Student: The target is SecB, a preprotein translocase subunit from Myroides, or possibly one domain of it.

Its sequence is: MSKKKEQVKDFDLGYKVSRINTTKFSYNDLEEDFIKNLFENEENLKLILDVNIGISLEKSEIFFEINTSLSNKNTNENLILHTGKTTFSLQNLSSTFSKENEKFDLPDGLIVQLYALSYSHARALLSIELNRTAYKDIFYLPVIDPTTILNK

The starting minibinder is: RTLAEYAAELRRLLEQLNDPIERAGVGADFAIRNPEMGLIEMEIEGVKIVVQAFPPAPDGWRYFRVKVEFTMADYRRLMAR

A model of the two together, with the target as the first chain:
Amino acid sequence: MSKKKEQVKDFDLGYKVSRINTTKFSYNDLEEDFIKNLFENEENLKLILDVNIGISLEKSEIFFEINTSLSNKNTNENLILHTGKTTFSLQNLSSTFSKENEKFDLPDGLIVQLYALSYSHARALLSIELNRTAYKDIFYLPVIDPTTILNK
Amino acid sequence: RTLAEYAAELRRLLEQLNDPIERAGVGADFAIRNPEMGLIEMEIEGVKIVVQAFPPAPDGWRYFRVKVEFTMADYRRLMAR
């Protein structure tokens, strides 16, 4: 079945994961009992999720860097720093770009979907890194990320 | 979409969360700073949110930033609602 080229509508923008990796990890090597005590008082634990997103027309790629910083609010000491990066290859990205408007016309919800995948990747990557530390089984990235909270 | 439009889309999604609070007359205050540069800052019940879109970079990439800051206690309280 042959279709006319003049259609401008929801375009099936294909994507696949091209890379998943930890690019940064560090932790404060505190005594195990101290860490357990600290985590019992969640008012003293500050979490910063700092997500950098990049998209390239030339490379037909989008990436999400999930930067996690957990700190002791009272002392401002960093406890855990981590970056999980997911890169997606985007099929047909160029067809979504309007040269006239210098804009991408991406399907609704695509960024949220790719972010949710990237956040899940970062959670698993961080959990693996923490397995060899006193934070093992004590800290996980929250089950529902802040973007999901904001949608509710 | 431009980088600024991506930031506006994320801001619109964030405002959906604010709707019941704004209707009650008590709410998260947020400040929109430099909207021409795609920067939106807000705070909702102790959770600080920054959404930023950047002008096209010389390297051909277009960048966005979403930063959320909260205490774990604030997170637990929000999730219990």

Where does the binder sit?

Tutor: Its third strand pairs with the target strand running from Leu45 to Ile55, and the following helix lies against target Glu42 and Pro142. Every structure and binding verdict here comes from computation rather than experiment.

Student: Would a variant with Arg1Tyr, Trp61Leu and Met72Asn bind more weakly than the start, or more strongly?

Tutor: Far more weakly, the prediction says, with no reliable placement. Beforehand, binder Trp61 covers target Gly54 and Phe63, Met72 rests against target Leu45, Leu47 and Pro142, and Arg1 has no lasting contact. Losing hydrophobic cover may hurt, but no swap can be singled out.

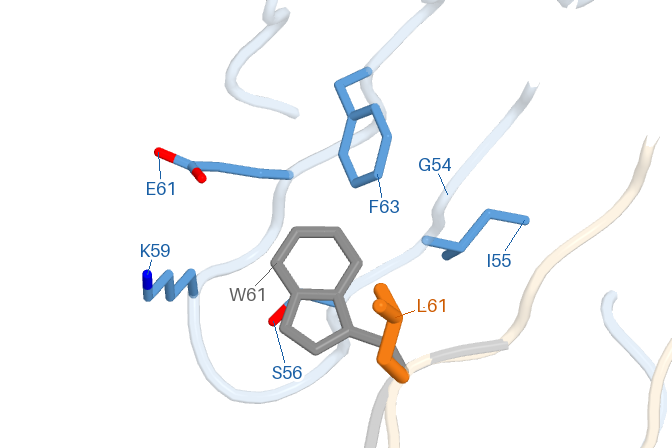
Trp61Leu near target Gly54, Ser56 and Phe63, with the old side chain gray, the new one orange and target residues blue. The close-ups each come from a single predicted structure, whose polar contacts are dashed; the text follows the consensus of the predictions, so the two can differ.

Student: Suppose Glu22Leu, Phe64Tyr and Val66His go in. What happens to binding?

Tutor: It is predicted to improve, making this the current lead. Both strand positions keep their backbone pairing, while Tyr64 adds packing against target Ile53, and His66 touches and hydrogen-bonds to target Tyr115. Binder position 22 has no stable contact either way. The strand additions may explain the gain, though neither is isolated.

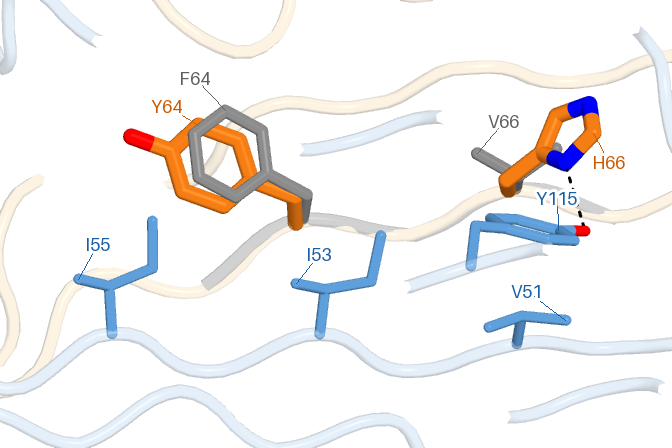
Val66His and Phe64Tyr near target Val51, Ile53 and Tyr115.

Student: What do Tyr63Asp, Lys67Leu and Glu69Tyr do to affinity?

Tutor: They sharply reduce predicted affinity, leaving no dependable pose. In the lead's strand, Tyr63 meets target Phe63, Lys67 lies against target Ile48 and Asp50, and Glu69 forms a salt bridge with target Lys46. Removing an aromatic contact and complementary charges together is probably too costly.

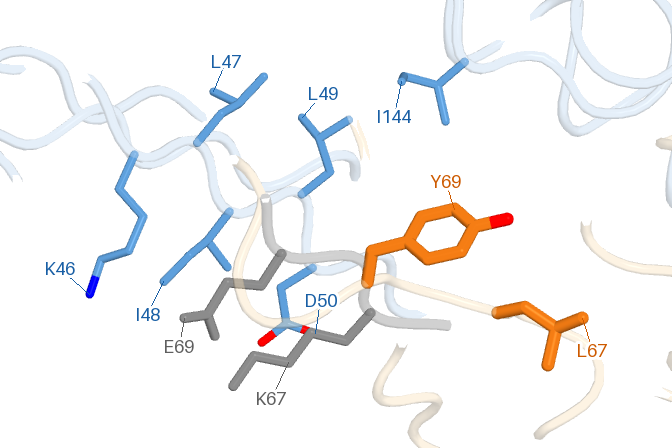
Glu69Tyr and Lys67Leu overlaid on the earlier pose, near target Lys46, Ile48 and Asp50.

Student: With Leu10Met, Asp19Thr and Phe70Asn, is binding tightened or loosened?

Tutor: Loosened, by the look of the model, and the binder shifts. Its position 10 loses target Pro146, and position 19 loses a salt bridge to target Lys103. Asn70 keeps the backbone bond but lacks the ring's packing against target Leu47 and Pro142. Any of these losses could matter.

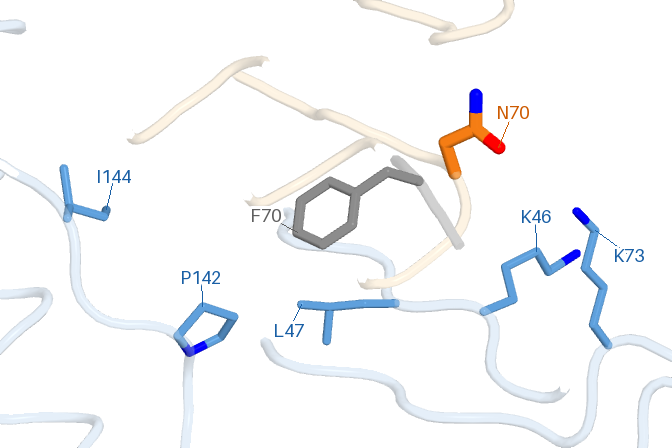
Phe70Asn near target Leu47 and Pro142.

Student: Should Met72Arg be considered a downgrade from the current lead?

Tutor: Yes, a predicted downgrade. Arginine, in the binder's third helix, gains a salt bridge to target Glu42 as the pose moves. It gives up methionine's packing with target Leu45, Leu47 and Pro142, and the backbone bond to Leu45. The charge pair apparently cannot replace that hydrophobic fit.

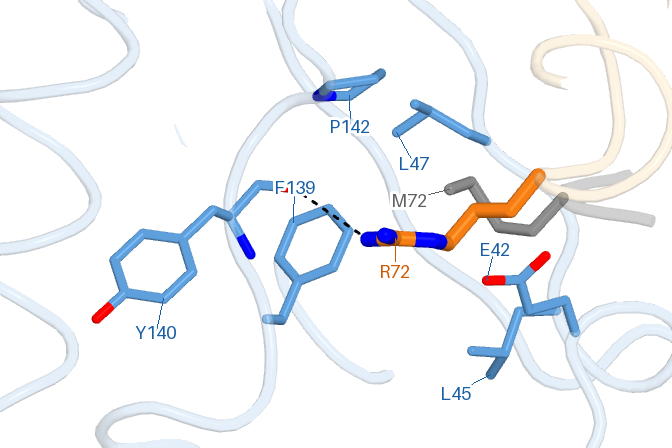
Met72Arg near target Glu42, Leu45, Leu47 and Pro142.

Student: Does Tyr75Glu retain, exceed or fall short of the lead's binding?

Tutor: It falls short in the prediction. Tyrosine, on that same helix, touches target Pro142 and Ile144 and hydrogen-bonds to the backbone of target Val143. Glutamate keeps only Pro142, and the shifted binder loses its bridge to target Lys46. A charge probably suits this nonpolar patch poorly.

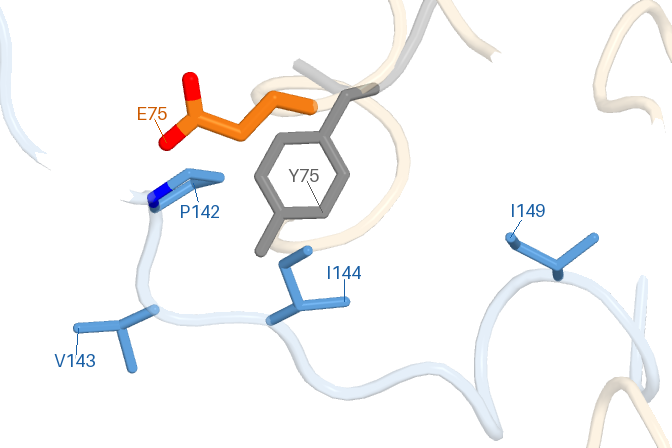
Tyr75Glu near target Pro142, Val143 and Ile144.

Student: Would the Arg62Trp, Lys67Arg and Glu69Ala variant be a weaker or stronger binder?

Tutor: Weaker, as modelled. Trp62 trades a hydrogen bond to target Glu102 for packing against target Phe97 and Phe104, and Arg67 keeps lysine's contacts. Ala69 only grazes the target and cannot bridge to its Lys46, a plausible but unproven cause.

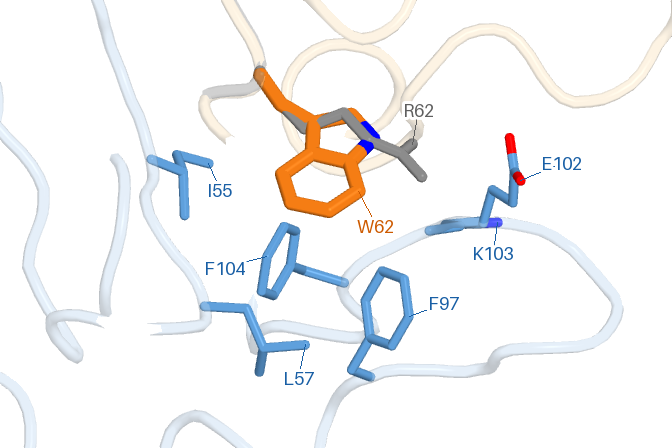
Arg62Trp near target Phe97, Glu102 and Phe104.

Student: Suppose Thr71Trp is introduced. How does binding respond?

Tutor: It is expected to weaken greatly. Threonine, at the end of the binder's strand, sits against target Lys73. Tryptophan may be too bulky there, but without a trustworthy pose that remains a guess.

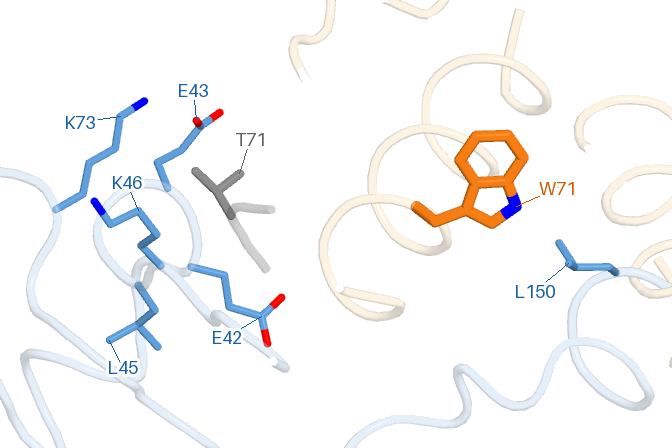
Thr71Trp overlaid on the earlier pose, near target Glu43, Lys46 and Lys73.

Student: What does Arg62Ser do to affinity?

Tutor: It leaves predicted affinity about the same. The pose moves and the hydrogen bond to target Glu102 goes, but backbone pairing with target Ile55 survives. The long side chain seems dispensable, and the lead stays unchanged.

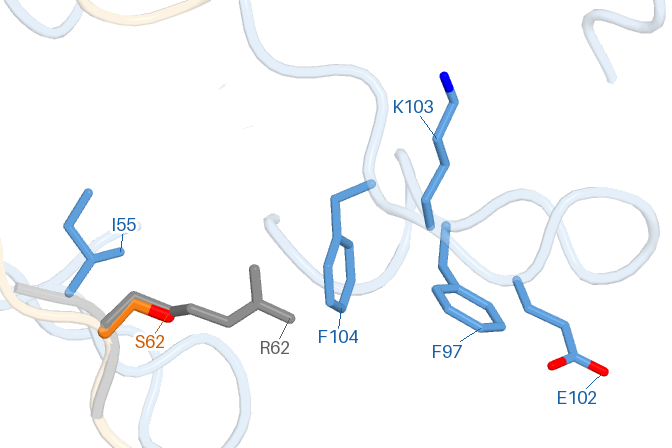
Arg62Ser near target Ile55 and Glu102.

Student: Do Pro20Trp, Glu69Trp and Tyr75Phe tighten or loosen binding?

Tutor: They loosen it in the model. Trp69 keeps target Ile48 but loses the bridge to target Lys46. With the binder repositioned, Phe75 reaches target Leu47 and Tyr119, yet has no hydroxyl for target Val143. Binder position 20 stays out of steady contact, so the lost polar bonds may be responsible.

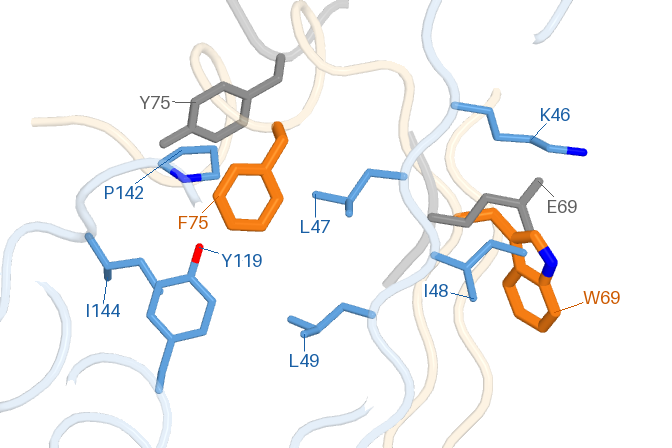
Tyr75Phe and Glu69Trp near target Lys46, Ile48, Tyr119 and Pro142.

Student: Is the variant with Lys67Arg, Glu69Asp and Phe70Asn a downgrade?

Tutor: Yes, a large one, as computed. Arg67 has the same neighbours as lysine. Asp69 keeps the negative charge but misses target Lys46, presumably because it is shorter, and Asn70 again forfeits packing against target Leu47 and Pro142. The losses may compound.

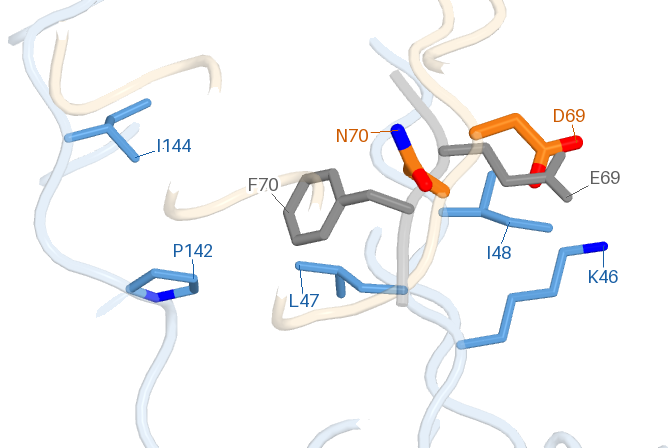
Phe70Asn and Glu69Asp near target Lys46, Leu47 and Pro142.

Student: Does Trp61Asn match, exceed or fall short of the current lead?

Tutor: It far exceeds it in predicted binding and becomes the current lead. Tryptophan in this binder loop spreads over target Gly54, Ile55, Ser56 and Phe63, whereas asparagine touches and hydrogen-bonds to Ser56. The binder resettles, bringing Ile21 of its second helix against target Leu49 and Tyr119. Ile21's backbone now bonds to target Tyr115, which binder His66 releases. The smaller, polar residue may permit a better overall fit.

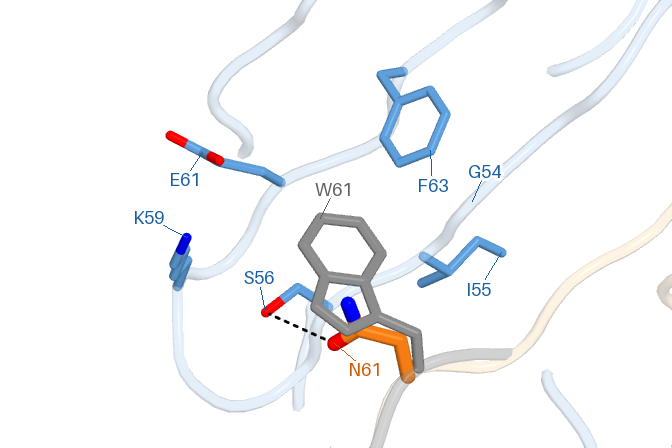
Trp61Asn near target Gly54, Ser56 and Phe63.

Student: Would Tyr64Lys bind more weakly or more strongly than this lead?

Tutor: Much more weakly, according to the prediction. Lysine keeps target Ile53 but loses target Ile55, and the pose changes, pulling binder Leu22 off target Ile144 and binder Ile32 off target Phe104. A ring probably suits this strand's isoleucine neighbours better than a charged chain.

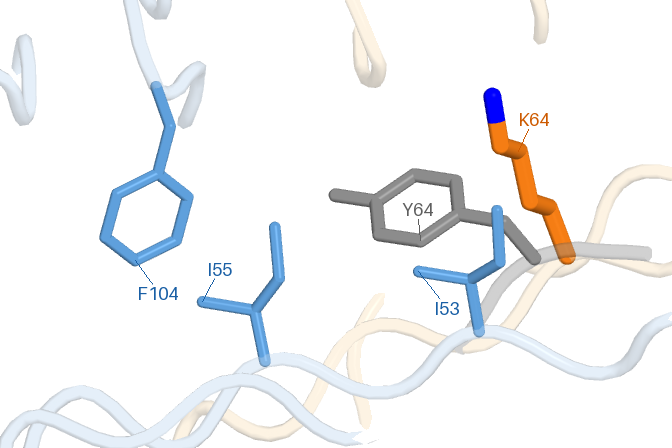
Tyr64Lys near target Ile53, Ile55 and Phe104.

Student: Suppose the swap is Arg62Gln. What happens?

Tutor: Little change in binding is predicted, so the lead stands. Glutamine loses target Phe97 but keeps target Phe104 and the backbone bond to target Ile55. As with serine, the backbone seems to matter most here.

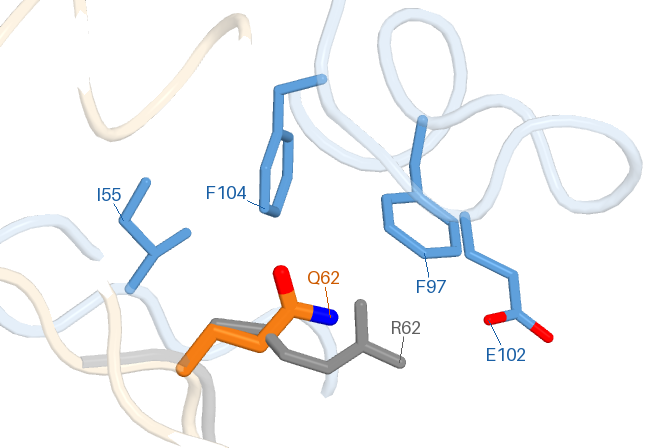
Arg62Gln near target Ile55, Phe97 and Phe104.

Student: How do Leu17Ile, Ile21Phe and Arg65Lys affect affinity?

Tutor: They cut computed affinity steeply. Binder position 17 has little contact to lose, and Lys65 keeps the bridge to target Asp50 while adding a bond to target Asn52. But Phe21 loses all of isoleucine's contacts, and binder Leu22 leaves target Ile144 and Ile149. Perhaps the larger ring dislodges the second helix, though it is never tried alone.

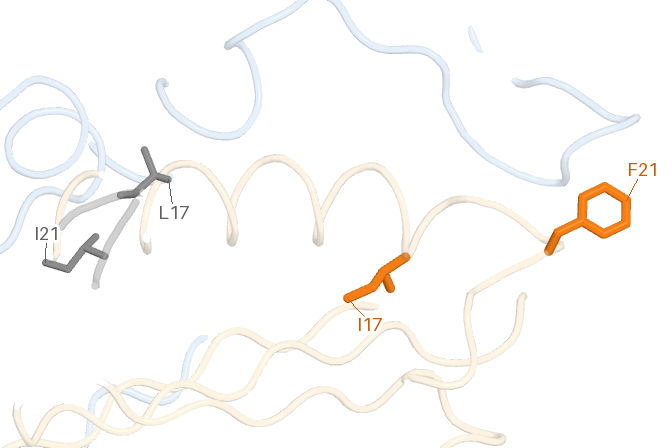
Ile21Phe and Leu17Ile, with the old binder overlaid on the new pose and no target residue near enough to draw.

Student: With His66Gly, is binding tighter or looser?

Tutor: Seemingly neither, in the model, and the swap is not kept. Glycine preserves the backbone bond to target Val51. Histidine no longer touches target Tyr115 in this lead, which may be why removing its ring costs little.

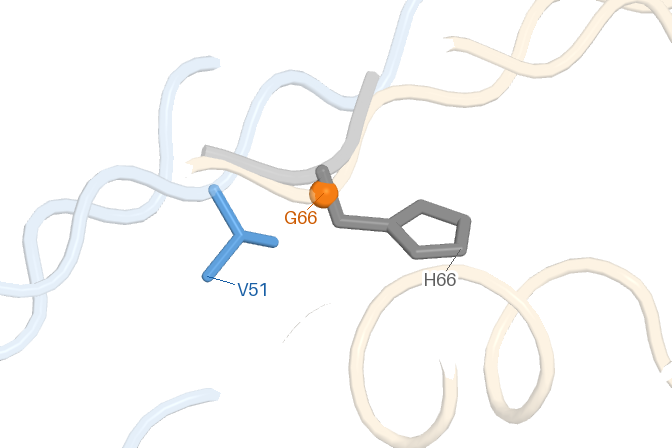
His66Gly beside target Val51.

Student: Which design is best overall?

Tutor: The one carrying Glu22Leu, Trp61Asn, Phe64Tyr and Val66His. It is predicted to bind far better than the start, with a confidently modelled interface.

Its sequence is: RTLAEYAAELRRLLEQLNDPILRAGVGADFAIRNPEMGLIEMEIEGVKIVVQAFPPAPDGNRYYRHKVEFTMADYRRLMAR

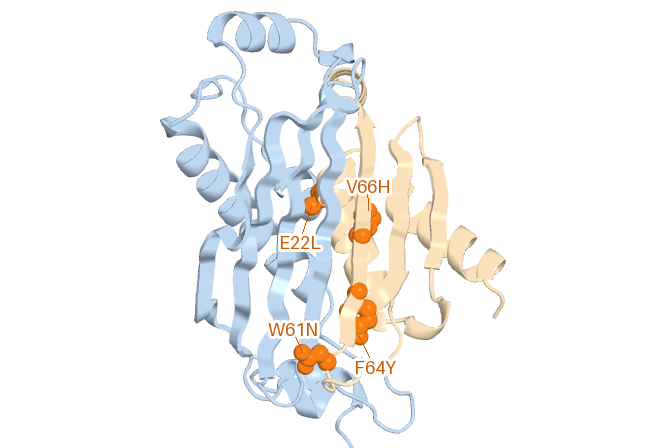
The final complex, with the target pale blue, the binder pale orange and side chains changed from the start as orange spheres.

Student: What does this target want from a binder?

Tutor: The predictions favor a paired strand supported by helices. Along the binder, they prefer a small, polar asparagine at loop position 61, tyrosine at 64, a glutamate at 69 that reaches target Lys46, and a compact residue at 71. Binder Phe70, Met72 and Tyr75 suit the hydrophobic patch around target Leu47 and Pro142, while binder Ile21 and Leu22 add aliphatic packing near target Ile144. The evidence for 21, 22, 69 and 70 comes only from combined swaps.

Binder positions 62 and 66 appear to tolerate smaller side chains while their backbones stay paired. The predictions argue against putting charges at 64, 72 or 75, adding bulk at 71 and possibly 21, or giving up the salt bridge at 69.